# Side-chain chemistry at a strand-pairing site on YcdX

A binder that pairs with an exposed β-strand must satisfy backbone hydrogen bonds while fitting its side chains to the surface on either side. On the probable phosphatase YcdX from Bacillota, that surface mixes hydrophobic patches with polar and charged groups.

Target sequence: MKKLLAGIHMQCYENAGRDQNTTNLIECMKHDKVRFVSHPDDDRTPLDYDRLVQAARDYHVALEVNNSSLIKKEKRVNCYDNYRTMLDLCQQYRVPITVSSDAHDPSGVGNFTLALELLEEIGFDEDLILTNDIDKLKSFIR

Starting sequence of the 75-residue minibinder: MKYRAIVNYIDEDGERRERVFDFTDDYSSGVKVVFLLVRDDNGELILVLQVIDPDGDIFLFDITDPDTTWEIIEQ

All structures and outcomes here were predicted, and none was measured.

The binder's third strand, the central one at this interface, initially ran along target residues Val99 to Ala103 and reached Thr131 and Ile134. Each design made two swaps in the best sequence so far, called the template, and was compared with it.

## The central strand and its polar surroundings

Following the swaps of phenylalanine 35 to asparagine and proline 54 to lysine, the complex was predicted to be more stable. Asn35 kept the backbone hydrogen bond to target Ser101 and the contact with Ala103. It gave up target Val109, against which binder Trp70 now settled. Position 54 had no lasting contact in either form, and the contacts did not clearly explain the gain. This design became the template.

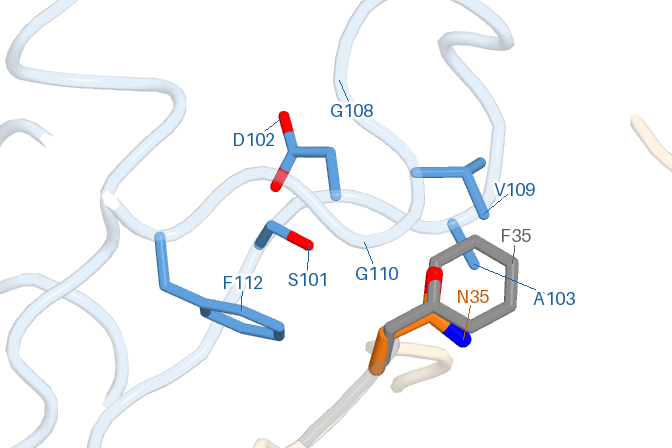
Phenylalanine 35 to asparagine near target Ser101, Ala103 and Val109, with the old side chain gray, the new one orange and target residues blue. Throughout, dashed lines are the polar contacts of just the one model drawn; some don't hold up in repeat predictions, and the text doesn't count them.

The binder bearing lysine 32 to arginine and glutamine 50 to arginine likely formed a tighter complex. Lys32 had formed a salt bridge with target Glu64, whereas Arg32 also reached Asp102 and hydrogen-bonded to Ser38, as its broad guanidinium group would allow. Arg50 lay against target Phe36, which glutamine had only grazed, and binder Tyr27 gained a hydrogen bond to target His39. Either swap may have contributed, and both were carried forward.

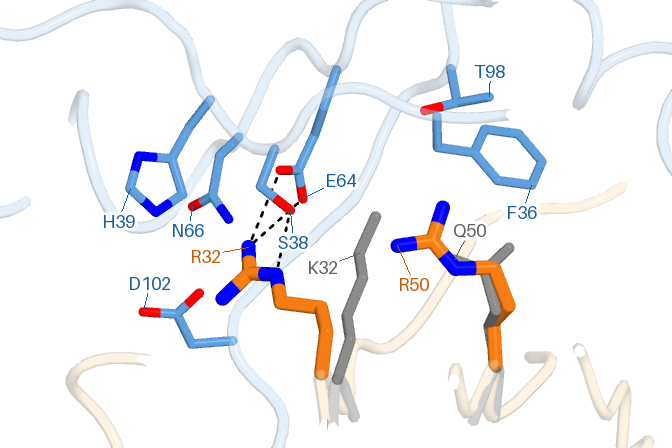
Lysine 32 to arginine and glutamine 50 to arginine, with target Phe36, Ser38, Glu64 and Asp102.

When valine 34 to tyrosine and leucine 47 to tyrosine were introduced, predicted affinity fell sharply. Tyr47 kept leucine's contacts, but Tyr34 left target Ser100 for Ser38 and His39. The binder shifted, and its Arg32 lost target Ser38 and Glu64, suggesting that the ring competed for the arginine's space. The template was retained.

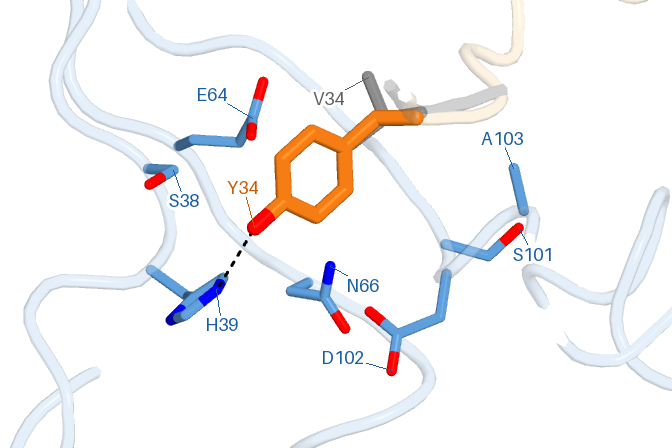
Valine 34 to tyrosine, with target Ser38, His39 and Glu64.

After aspartate 26 to leucine and arginine 32 to isoleucine, the modelled complex was much less stable. Leu26 lost aspartate's contact with target Gln11. Ile32, short and uncharged, merely brushed target Ser38 and could pair with neither acid. Binder Arg50 picked up target Glu64, evidently without compensating.

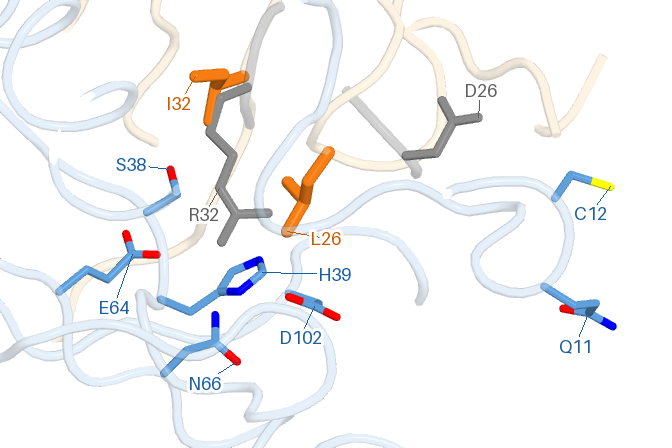
Arginine 32 to isoleucine and aspartate 26 to leucine, with target Gln11, Ser38, Glu64 and Asp102.

## Both ends of the central strand

With arginine 39 to asparagine and isoleucine 72 to phenylalanine, the complex was likely far looser. Asn39 kept the backbone hydrogen bond to target Ile134 but lost the one to Thr131. Phe72 added target Ala103 to its contact with His104, while binder Tyr27 parted from target His39. Weaker anchoring at the strand's end was one possible cause.

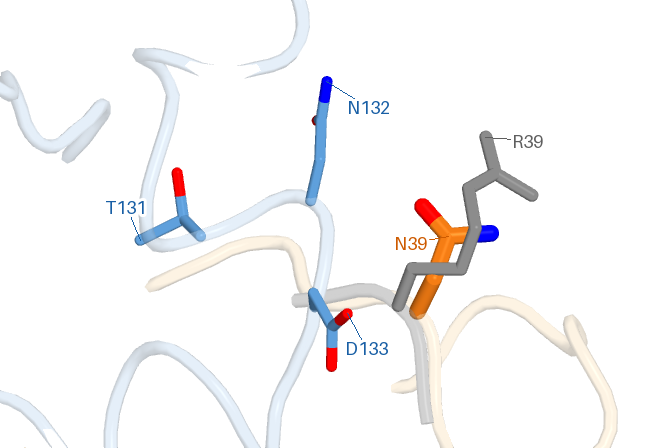
Arginine 39 to asparagine, with target Thr131, Asn132 and Asp133.

Introducing aspartate 41 to methionine and arginine 50 to threonine lowered predicted affinity greatly. Met41 removed a negative charge close to target Asp135 but found no partner. Thr50 no longer reached target Phe36, and binder Tyr27 again left target His39. Any relief of repulsion was apparently outweighed.

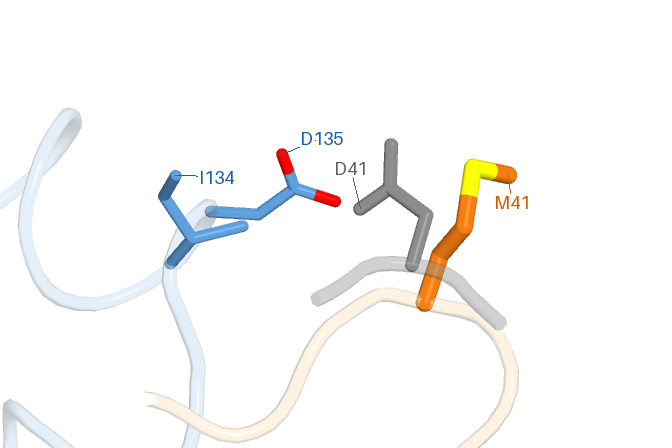
Aspartate 41 to methionine, with target Ile134 and Asp135.

Following arginine 32 to lysine and leucine 36 to isoleucine, computed stability dropped steeply. Lys32 rested on target Leu5 and, despite its charge, engaged neither Glu64 nor Asp102. Ile36 kept leucine's contacts with target Ser100 and Thr131, but neighbouring binder Leu37 lost its backbone bond to target Val99. Two chemically conservative swaps had thus disturbed both salt bridging and strand pairing.

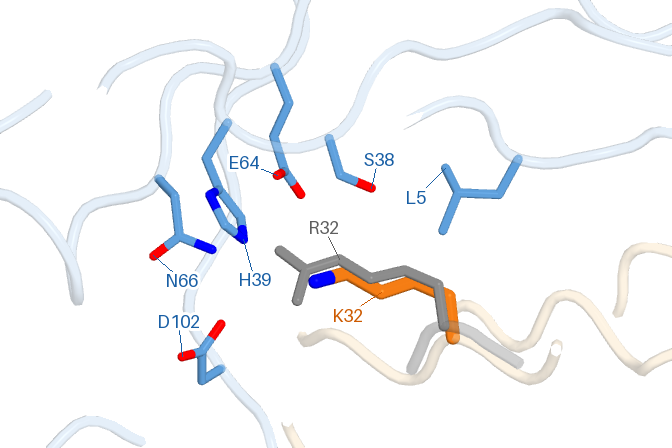
Arginine 32 to lysine, with target Leu5, Ser38, Glu64 and Asp102.

The binder carrying aspartate 41 to arginine and aspartate 55 to phenylalanine was expected to form a tighter complex. Arg41 replaced the like-charge encounter with a salt bridge to target Asp135. Phe55 kept the backbone hydrogen bond to target Lys33, and binder Tyr27 gained contact with target Ile8. Charge complementarity was the simplest explanation, although neither swap was tested alone. This design became the template.

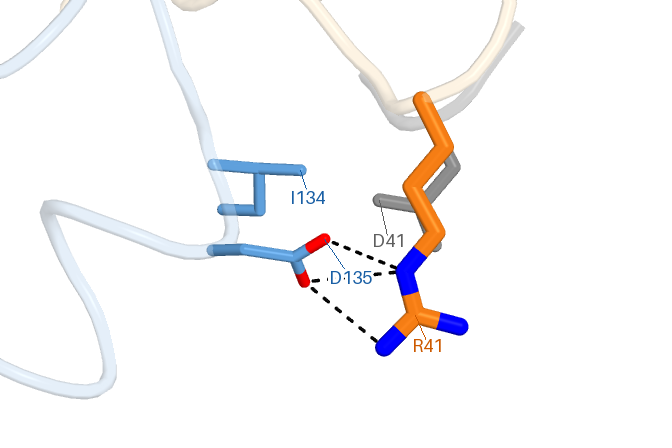
Aspartate 41 to arginine, with target Ile134 and Asp135.

## The strand's middle and the patch around target Phe36

When valine 33 to isoleucine and asparagine 35 to isoleucine were made, predicted affinity fell sharply. Both residues still touched target Ala103, and Ile35 kept the bond to Ser101 while adding Val109. Only the contact of binder Tyr27 with target Ile8 disappeared, so the contacts left the size of the loss unexplained.

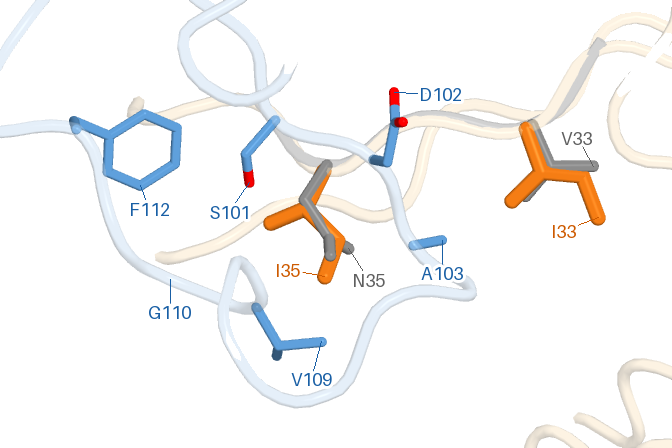
Asparagine 35 to isoleucine and valine 33 to isoleucine, with target Ser101, Ala103 and Val109.

After arginine 32 to tyrosine and isoleucine 58 to tyrosine, the complex was predicted to be far less stable. Tyr32 touched only target Leu5, forfeiting Ser38, Glu64 and Asp102. Tyr58 kept target Phe36 and Ile141 but traded Arg35 for Lys3, and binder Phe55 and Asp57 both released target Lys33. Aromatic bulk seemed a poor substitute for these polar links.

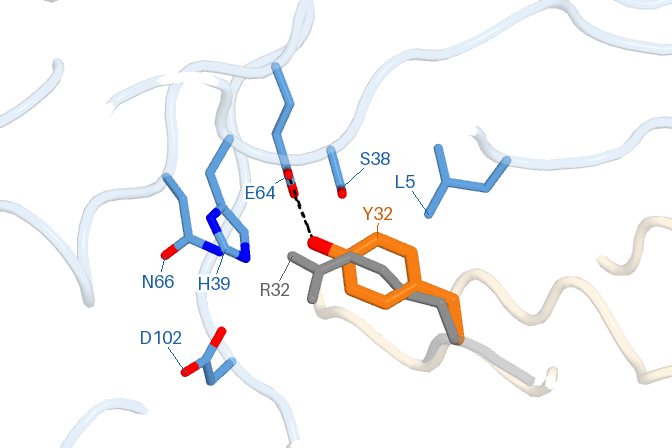
Arginine 32 to tyrosine, with target Leu5, Ser38, Glu64 and Asp102.

The complex with phenylalanine 55 to lysine and aspartate 57 to glutamate was likely much looser. The backbone bond from position 55 and the salt bridge from position 57, both to target Lys33, were lost. Lys55 only skimmed target Leu4, and Glu57 skimmed Lys2 and Lys3. The added positive charge or the longer acid may have displaced this turn.

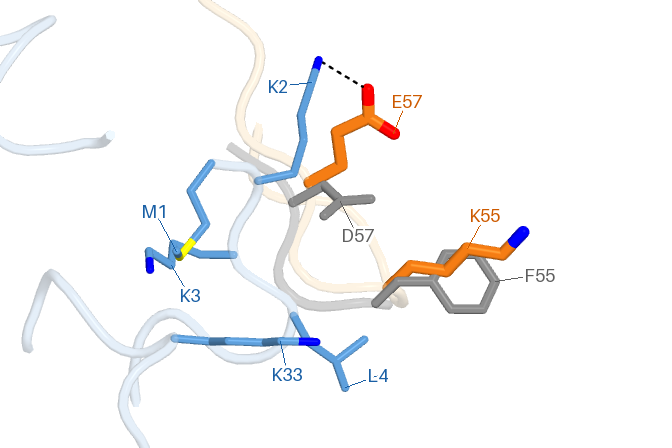
Phenylalanine 55 to lysine and aspartate 57 to glutamate, with target Lys2, Lys3, Leu4 and Lys33.

Putting asparagine 35 to tyrosine and leucine 36 to glutamine into the binder reduced predicted affinity. Tyr35 added contacts with target Asp102 and Val109, and Gln36 hydrogen-bonded to Ser100. However, binder Leu37 lost its backbone bond to target Val99, and binder Ile72 left target His104. The new contacts apparently did not repay these losses.

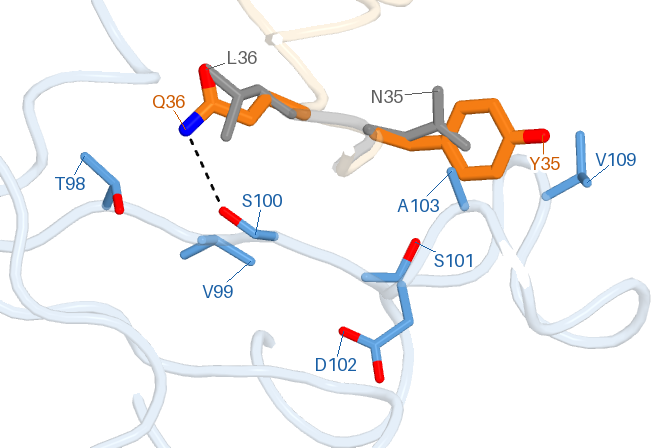
Asparagine 35 to tyrosine and leucine 36 to glutamine, with target Val99, Ser100, Asp102 and Val109.

Following valine 34 to methionine and isoleucine 58 to alanine, modelled stability was much lower. Met34 extended to target Glu64 and Ser101, while binder Arg32 lost its bonds to target Ser38 and Glu64, echoing the apparent crowding by tyrosine at position 34. Ala58 touched target Leu4 but no longer covered Arg35, Phe36 or Ile141.

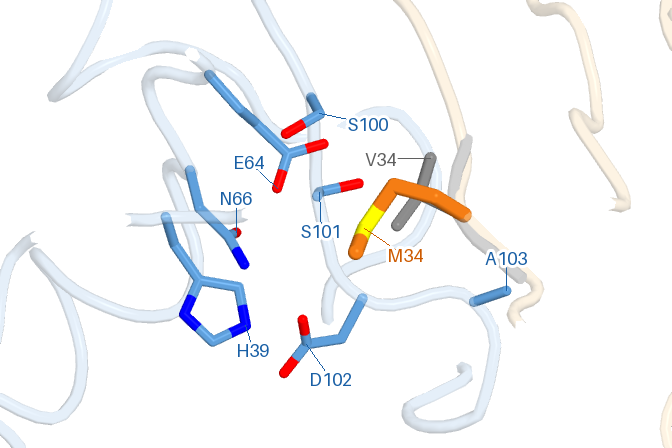
Valine 34 to methionine, with target Glu64, Ser100 and Ser101.

## The loop near target His9 and the hydrophobic flanks

The binder bearing aspartate 25 to glutamine and aspartate 26 to glutamine likely formed a far looser complex. The glutamines hydrogen-bonded to target His104 and Gln11, respectively, but neither retained target His9. The binder's links to target Lys33 also vanished. The loop may have needed the aspartates' shorter reach or their charge.

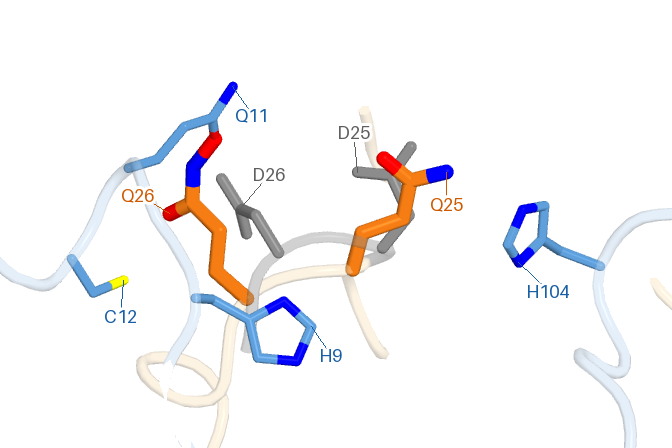
Aspartate 26 to glutamine and aspartate 25 to glutamine, with target His9, Gln11, Cys12 and His104.

When arginine 32 to alanine and leucine 47 to alanine were introduced, computed affinity dropped heavily. Ala32 lost the polar network and scarcely reached target Leu5, while Ala47 left target Gly110 and Phe112. A methyl group could replace neither the salt bridges nor the hydrophobic cover, and the two costs could not be separated.

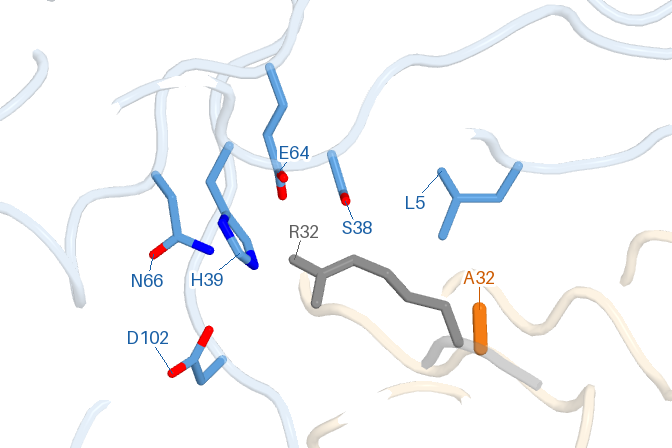
Arginine 32 to alanine, with target Leu5, Ser38, Glu64 and Asp102.

After tyrosine 27 to aspartate and arginine 50 to methionine, the complex was predicted to be less stable. Tyr27 had spanned target Gly7, Ile8, His9, Ser38 and His39, hydrogen-bonding to the last, whereas Asp27 made only glancing contact. Met50 still lay on target Phe36, so loss of the ring was the more evident explanation.

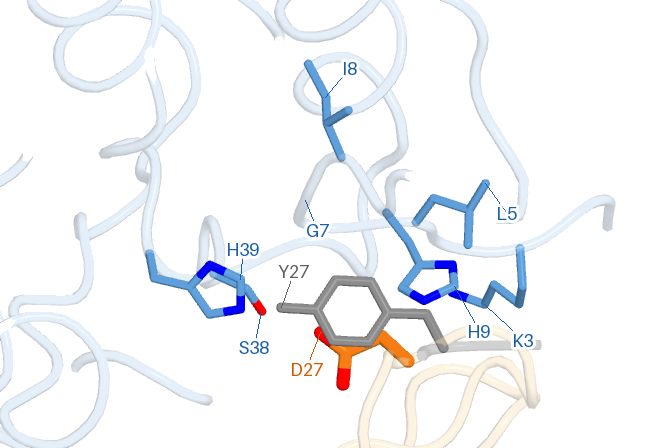
Tyrosine 27 to aspartate, with target Gly7, Ile8, His9, Ser38 and His39.

With valine 33 to isoleucine and leucine 37 to phenylalanine, the complex was likely much looser. Ile33 stayed on target Ala103, and Phe37 kept all of leucine's partners, including target Phe112 and Leu116. Binder Tyr27 and Asn35 lost target Ile8 and Ala103, respectively. These small changes hardly accounted for the result, though the extra bulk may have fitted poorly.

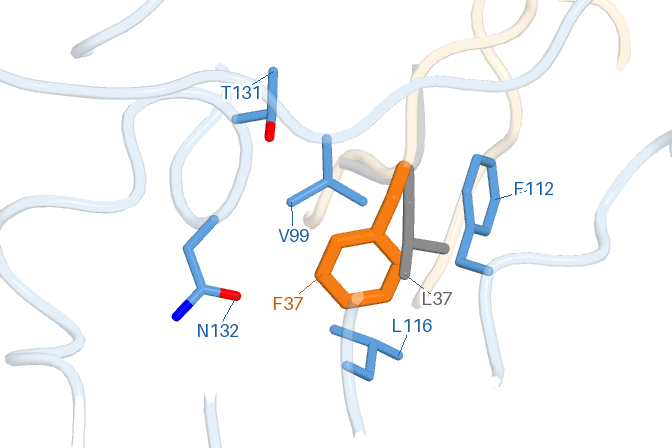
Leucine 37 to phenylalanine, with target Val99, Phe112, Leu116 and Thr131.

Introducing phenylalanine 23 to methionine and isoleucine 58 to tryptophan lowered predicted affinity sharply. Phe23 had rested on target His104, and Ile58 on target Arg35, Phe36 and Ile141. The new binder could not be placed reliably, so its contacts and the cause of the loss remained uncertain.

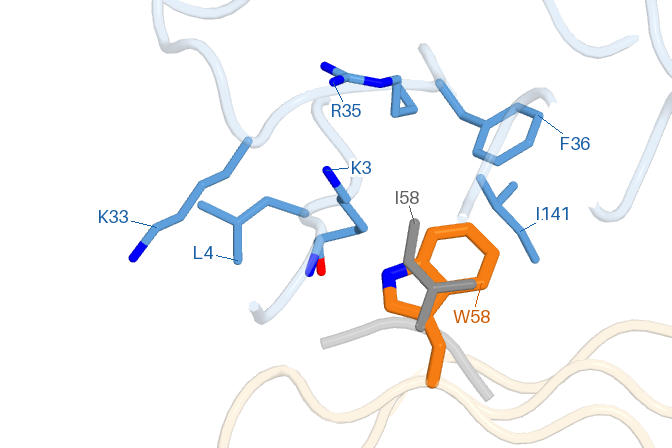
Isoleucine 58 to tryptophan, with target Arg35, Phe36 and Ile141.

## The complete interface

The best design was the eighth, carrying Arg32, Asn35, Arg41, Arg50, Lys54 and Phe55. It had a confidently modelled interface and was predicted to bind far better than the starting binder.

Final sequence: MKYRAIVNYIDEDGERRERVFDFTDDYSSGVRVVNLLVRDRNGELILVLRVIDKFGDIFLFDITDPDTTWEIIEQ

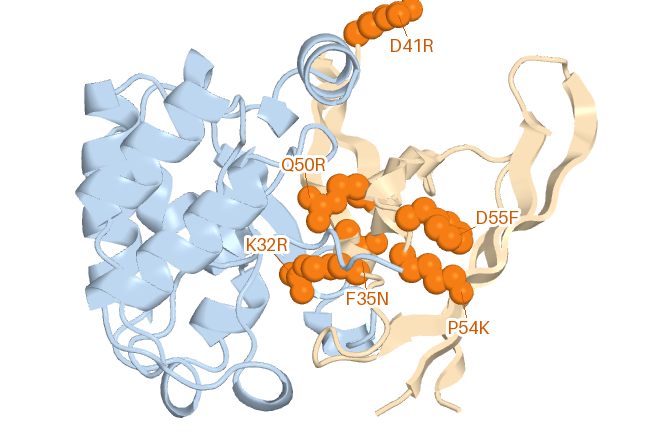
The whole final complex, with the target pale blue, the binder pale orange and side chains that differ from the start as orange spheres.

The predictions favored intact backbone pairing from binder Asn35, Leu37 and Arg39 to target Ser101, Val99, Thr131 and Ile134. Around it they favored matched charges: binder Arg32 at target Glu64 and Asp102, Arg41 at Asp135, and Asp57 at Lys33. In the binder's loop, aspartates at 25 and 26 and tyrosine at 27 suited the surface around target His9 and His39.

Among hydrophobic residues, the predictions favored moderate size: valine at binder positions 33 and 34, leucine at 37 and 47 against target Phe112, and isoleucine at 58 beside target Phe36, which a long side chain at binder position 50 also reached. They argued against replacing binder Arg32, crowding it from position 34, enlarging the central strand's side chains or trimming the hydrophobic flanks to alanine. Because every swap had a partner, these preferences for individual positions remained inferences.